# Minibinder side chains against a Demequina single-stranded DNA-binding protein

The target is a single-stranded DNA-binding protein from an unclassified Demequina.

Target sequence: MGRIGPGEETESHMAYIATGRVATEPELASADDGVEICTFRLAATRLDRCGNPQTEWFMVRLHGDDAAVARDTIAKGADVVATGTLRPVPGESRMLIDGASVALSG

Starting binder: DLKEFLKKNYKVKEDDPDVKEYLELYEQAPSPEAREKIKKVMEKNAGKFSLKAVVALAIYILQNQ

The predicted pose of the binder on its target:
């Protein structure tokens, strides 16, 4: 049985990848079920076709053991890669990278 | 051996697809410089972060220098 549905924006079967700088201190919280959640904002800088820097803003959300490690290891100002499921945030123009895995890039 | 380094230093499954993908990226790197870059970021993150994110970073590096 195939794994692929009809991809709207293709996010249904591909992980999103963003690289950038951590813009807020990672915050650790517990969900109602006791699973740890870590969130921070990511400033992803890309060059447009004219060579000018463009900043895309993301929320990054990690769950479980990945959340605890991120809180202990990532600080504001760190250069990171984040990969996860891209989701809209109600009432916000910025997107969420959810279920994320992160690593230091710089 | 790179495969054994990954298994020892990252939380990975038996026959982990992220291990396979990293090794393929390493072998297919277009230059010694690119290969060294993805090796260094893998070593930097070993024991701290998931291999999945390291593979994503390696893909980014190889596509963008």
């Amino acid at each position: 049985m195939g794994r692929i549905g009809p991809g709207e924006e293709t996010e249904s079967h591909m992980a999103y990848i963003a690289t950038g700088r951590v813009a807020t201190e990672p915050e650790l919280a517990s969900a109602d079920d006791g699973v740890e959640i870590c969130t921070f904002r990511l400033a992803a800088t890309r060059l447009d076709r004219c060579g000018n820097p463009q900043t895309e803003w993301f929320m990054v959300r990690l769950h479980g053991d990945d959340a605890a490690v991120a809180r202990d290891t990532i600080a504001k100002g760190a250069d990171v890669v984040a990969t996860g499921t891209l989701r809209p945030v109600p009432g916000e123009s910025r997107m969420l990278i959810d279920g994320a895995s992160v690593a230091l890039s710089g | 051996d790179l495969k054994e380094f990954l298994k020892k230093n990252y939380k990975v499954k038996e026959d982990d697809p992220d291990v396979k993908e990293y090794l393929e990226l390493y072998e297919q790197a277009p230059s010694p410089e690119a290969r060294e870059k993805i090796k260094k970021v893998m070593e930097k993150n070993a024991g701290k972060f998931s291999l999945k994110a390291v593979v994503a970073l390696a893909i980014y590096i190889l596509q963008n220098q």

All structures and binding changes described here come from a predictive model, not from measurement.

## Helix 3 and the end of helix 4

The first mutant, V41A, shortens a valine in the binder's helix 3 that has no consistent contact with the target. Predicted binding is improved, and this becomes the running best. Ala41 makes no lasting contact either, but binder Ile59 now rests on target Ile17, so the benefit may be indirect.

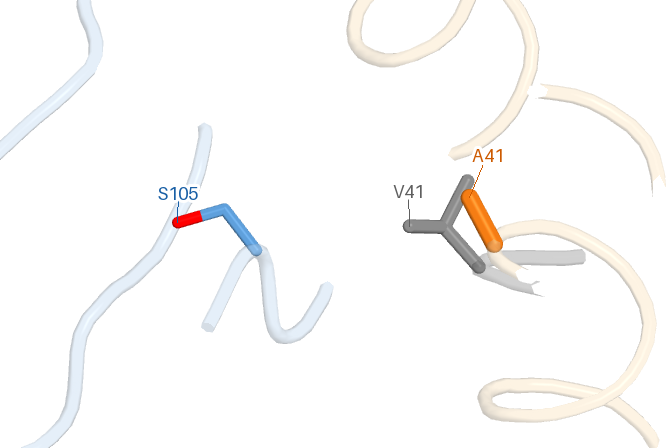
V41A near target Ser105, with the old side chain gray, the new one orange and target residues blue. In every panel, a dashed line is a polar contact in that particular model; the discussion ignores those that don't recur across predictions.

I59L alters that helix 4 isoleucine lying on target Ile17. The mutant ranks worse and is dropped. Leucine only grazes Ile17, suggesting that moving the side chain's branch outward spoils the hydrophobic fit.

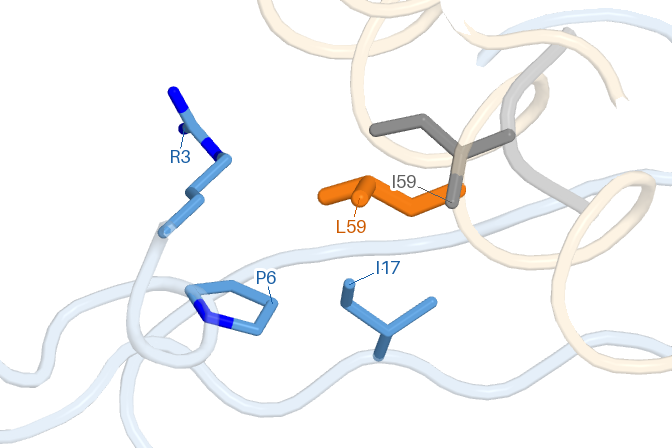
I59L with target Arg3, Pro6 and Ile17.

Y60S removes a helix 4 aromatic ring that leans on target Thr19. The result is expected to be a stronger binder and takes over as the running best. Serine scarcely reaches Thr19 here, so the contacts do not explain the gain, though a small polar group may be easier to accommodate.

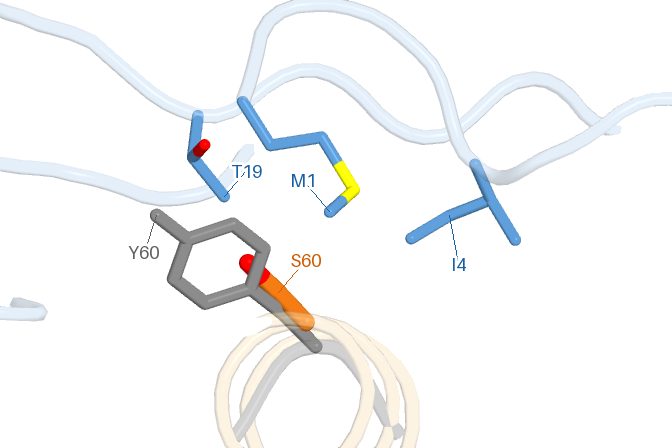
Y60S with target Met1, Ile4 and Thr19.

## Position 45 and the following loop

Binder Asn45, in helix 3, lies against target Ala103 and Leu104 and hydrogen-bonds to the Leu104 backbone. Lengthening it with N45Q is predicted to be very harmful. Glutamine keeps the bond but loses the packing, the binder shifts, and its Lys44 no longer bonds to the backbone of target Gly106. The extra methylene probably holds the helix out of position.

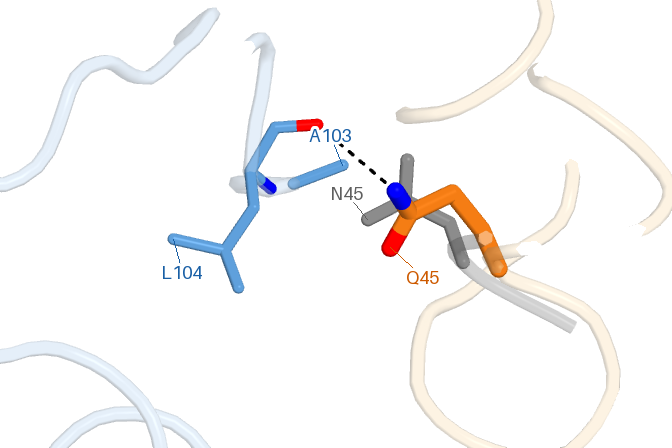
N45Q with target Ala103 and Leu104.

N45L+I59E replaces the same asparagine along with binder Ile59, which by now touches target Ile4 and Ile17. Predicted binding is greatly reduced, and the model cannot place the binder reliably. Leucine has no side-chain amide for hydrogen bonding, and glutamate brings charge to a hydrophobic patch; either or both could be responsible.

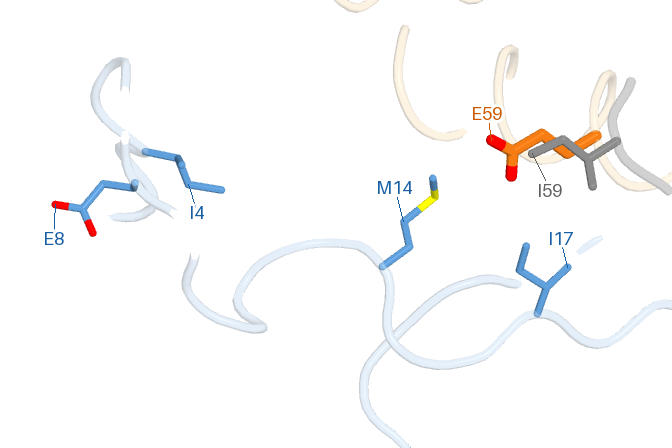
I59E with target Ile4, Glu8, Met14 and Ile17.

In the binder's loop, Ser50 only brushes target Ser101. S50A is predicted to be neutral and is not retained. Alanine makes no regular contact, implying that the hydroxyl contributes little.

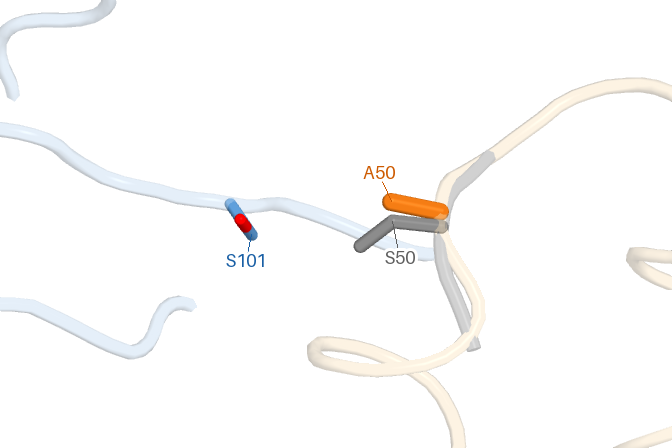
S50A with target Ser101.

## Helix 4 and the target's strands

A56Q enlarges a helix 4 alanine seated on target Ile17 and Thr83. This mutant ranks far worse. Glutamine keeps only Ile17, and the binder moves: Phe49 and Leu57 find additional partners, but Ala53 leaves target Ala103 and Ile59 leaves Ile17. There seems to be too little room for a long side chain.

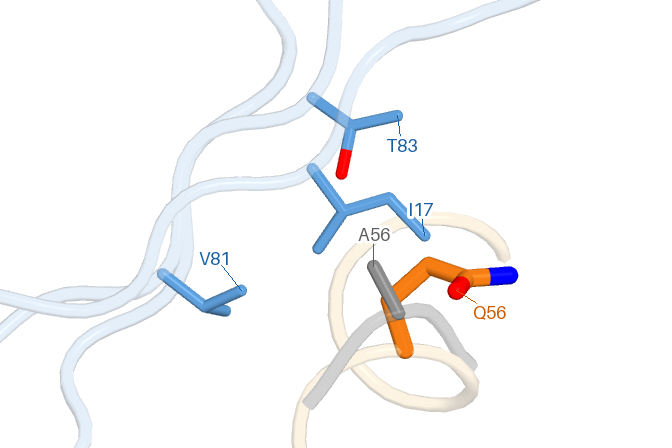
A56Q with target Ile17, Val81 and Thr83.

Near the binder's C-terminus, Asn64 has no persistent target partner. With N64V, predicted binding is unchanged, and the running best stands. Valine also stays clear of the target, which probably explains the tolerance.

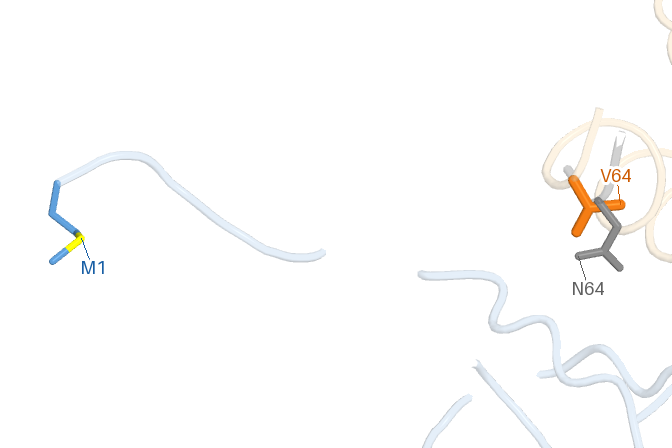
N64V with target Met1.

A53S adds a hydroxyl to the helix 4 alanine that sits on target Ser101, Val102 and Ala103. The swap is predicted to be strongly deleterious. Serine retains those neighbours and even bonds to the Val102 backbone, but the binder is displaced. The new bond apparently cannot repay the cost of fitting a polar group into so close a contact.

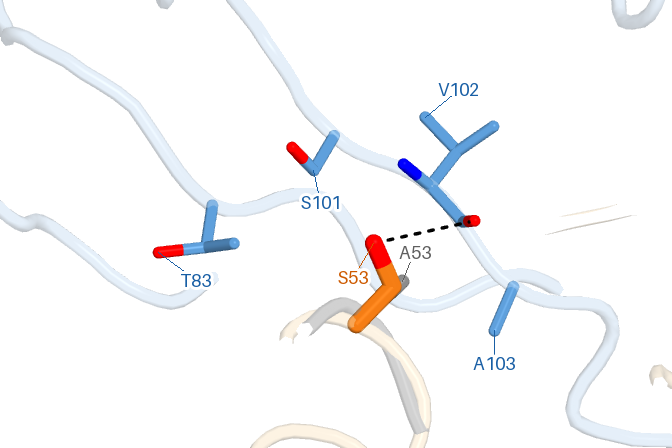
A53S with target Thr83, Ser101, Val102 and Ala103.

## The helices flanking the loop

N45F puts a ring in place of the binder asparagine that touches target Ala103 and bonds to the Leu104 backbone. The mutant is expected to be a much weaker binder. No dependable binding position emerges, plausibly because phenylalanine is both too bulky and unable to make that bond.

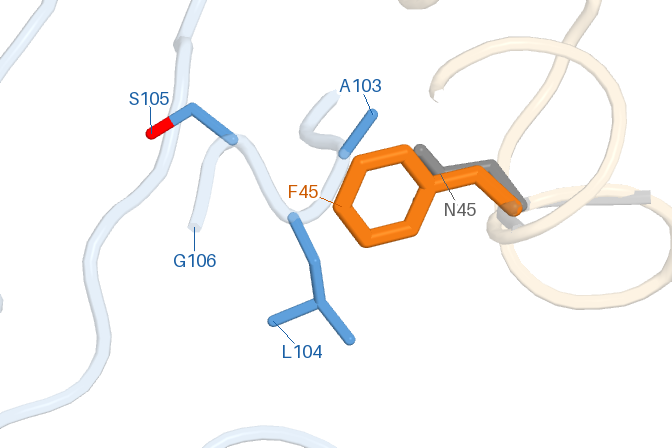
N45F laid onto the earlier design's pose, with target Ala103, Leu104, Ser105 and Gly106.

R35K exchanges a helix 3 arginine that makes no stable target contact. It is predicted to be harmless, though no gain, and Arg35 stays. Lysine preserves the positive charge and likewise sits away from the interface.

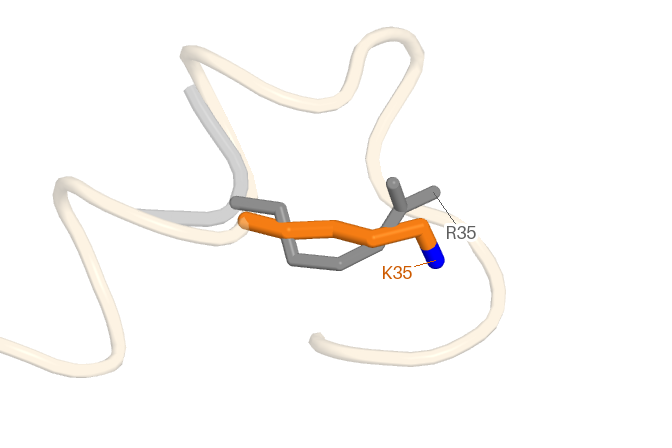
R35K, with no target residue near enough to be drawn.

I59V trims the binder isoleucine touching target Ile4 and Ile17. The mutant ranks about level with the running best and is not adopted. Valine gives up Ile4 but holds Ile17. Unlike leucine, it shares isoleucine's branch at the beta carbon, which may be what preserves the fit.

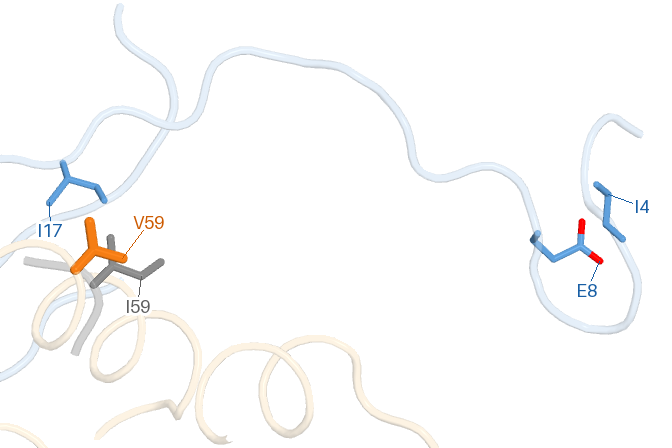
I59V with target Ile4, Glu8 and Ile17.

A56K introduces a long, positive side chain where binder Ala56 meets target Ile17 and Thr83. Predicted binding is sharply reduced. Lysine keeps only Thr83, and although binder Phe49 gains target Val69, Ala53 again parts from target Ala103. As with glutamine, crowding is the likely cause.

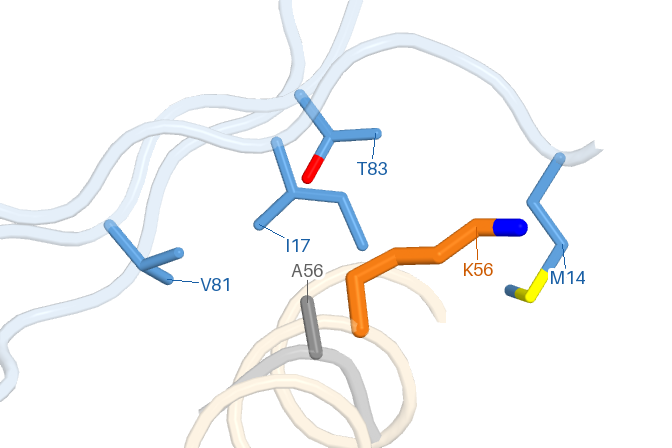
A56K with target Met14, Ile17, Val81 and Thr83.

A56E places the opposite charge over the same Ile17 and Thr83. It too is predicted to be very harmful, and the model settles on no convincing complex. Since neutral, positive and negative replacements all fare badly, size looks like the shared problem.

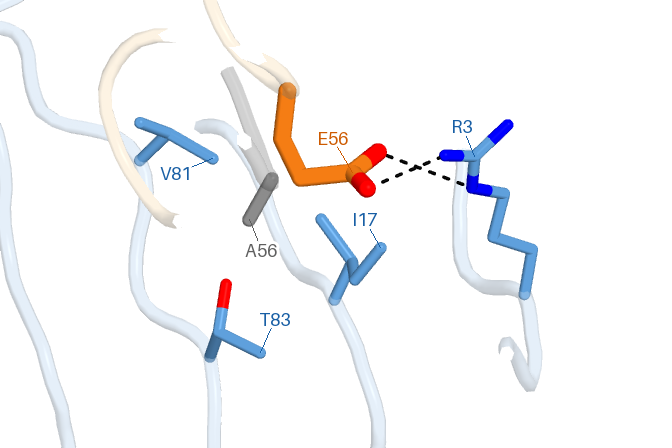
A56E with target Arg3, Ile17, Val81 and Thr83.

## The loop aromatic and its neighbours

Y22M+F49Y pairs a swap at binder Tyr22, a helix 2 residue without steady target contact, with one at loop residue Phe49, which lies among target Thr73, Ile74, Val102, Ala103 and Leu104. The pair is predicted to be beneficial and becomes the running best. Met22 remains out of contact, while Tyr49 keeps the hydrophobic partners, adds Val69 and hydrogen-bonds to Thr73. That bond is a plausible source of the gain, but neither swap is tested alone.

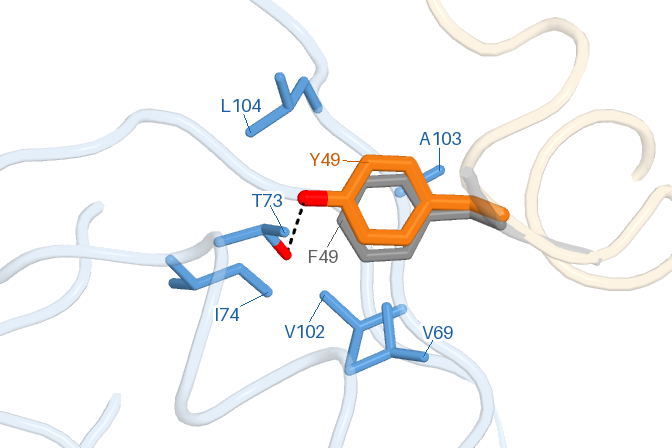
F49Y with target Val69, Thr73, Ile74, Val102, Ala103 and Leu104.

A56Y substitutes an aromatic ring for the binder methyl group on target Ile17 and Thr83. The mutant ranks much worse, with no trustworthy placement on the target. Even a largely hydrophobic side chain appears not to fit, consistent with a limit on size.

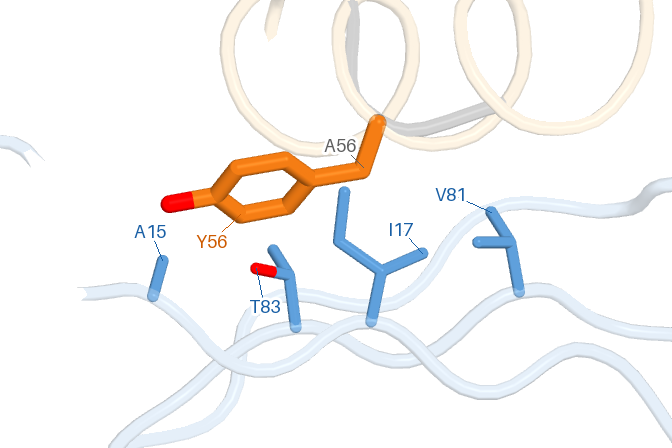
A56Y laid onto the earlier design's pose, with target Ala15, Ile17, Val81 and Thr83.

N45Q returns in the new running best, where binder Asn45 touches target Leu104 and bonds to its backbone. Once more the mutant is expected to be a far weaker binder. The bond survives, but neither Gln45 nor binder Lys44 packs against Leu104, and added contact between binder Tyr49 and target Thr73 does not compensate. The amide's reach seems to matter as much as its chemistry.

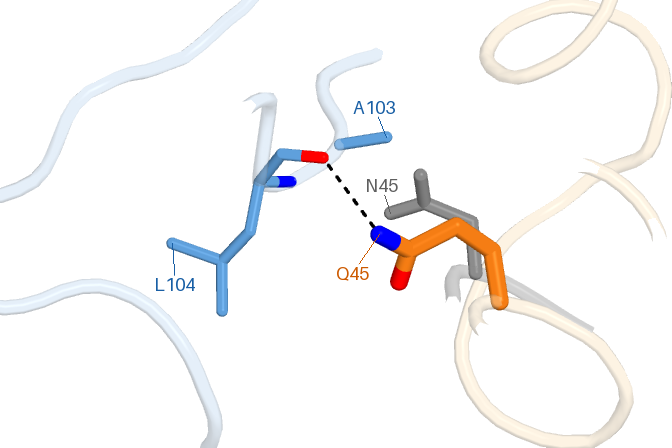
N45Q with target Ala103 and Leu104.

Y49V removes the binder ring that spans target Val69, Ile74 and Val102 to Leu104 and bonds to Thr73. Predicted binding is greatly reduced. Valine reaches only Val102 and Ala103, probably leaving the hydrophobic site underfilled, despite a new bond from binder Ser50 to target Ser101 and contact between binder Leu57 and target Ala103.

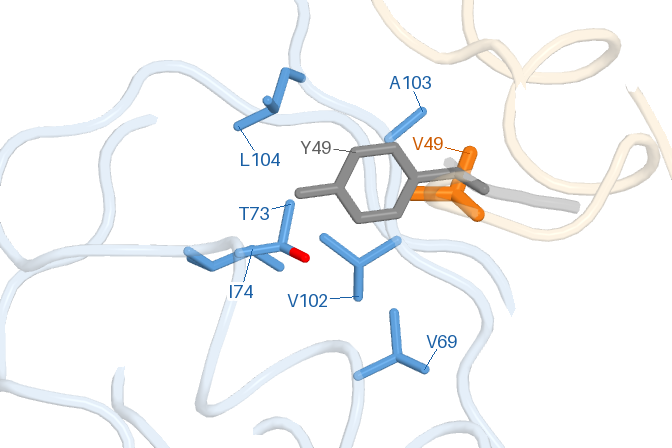
Y49V with target Val69, Thr73, Ile74, Val102, Ala103 and Leu104.

## What the target wants from a binder

The best design overall carries Y22M+V41A+F49Y+Y60S. It ranks far better than the start, and its interface is predicted with confidence.

Final binder: DLKEFLKKNYKVKEDDPDVKEMLELYEQAPSPEAREKIKKAMEKNAGKYSLKAVVALAISILQNQ

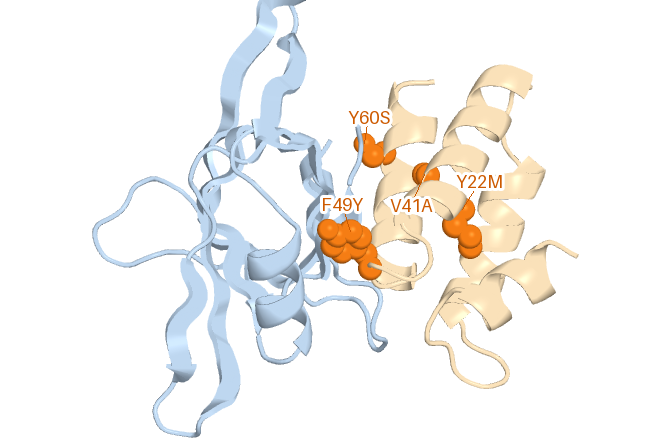
The final complex, with the target pale blue, the binder pale orange and the side chains that differ from the start as orange spheres.

The predictions favor a binder fitted closely along the target's C-terminal stretch, Ser101 to Gly106. Binder position 49 calls for a large aromatic, with tyrosine able to cover the hydrophobic site and bond to target Thr73. Position 45 is best left as asparagine, bonded to the target's Leu104 backbone, while binder Lys44 bonds to the backbone of Gly106.

Along helix 4, the predictions favor alanine at 53 and 56, where the helix lies against the target's strands, and isoleucine or valine at 59, over target Ile17. Serine is preferred to tyrosine at 60 and bonds to target Thr19 in the final model. Binder Leu57 rests on target Val81 and Ser105, and binder Gln63 bonds to the backbone of target Met1, though neither is varied.

Positions 35, 50 and 64 tolerate the swaps tried. The changes to avoid, by these predictions, are bulk at 56, a hydroxyl at 53, a longer or aromatic side chain at 45, leucine at 59 and loss of the ring at 49.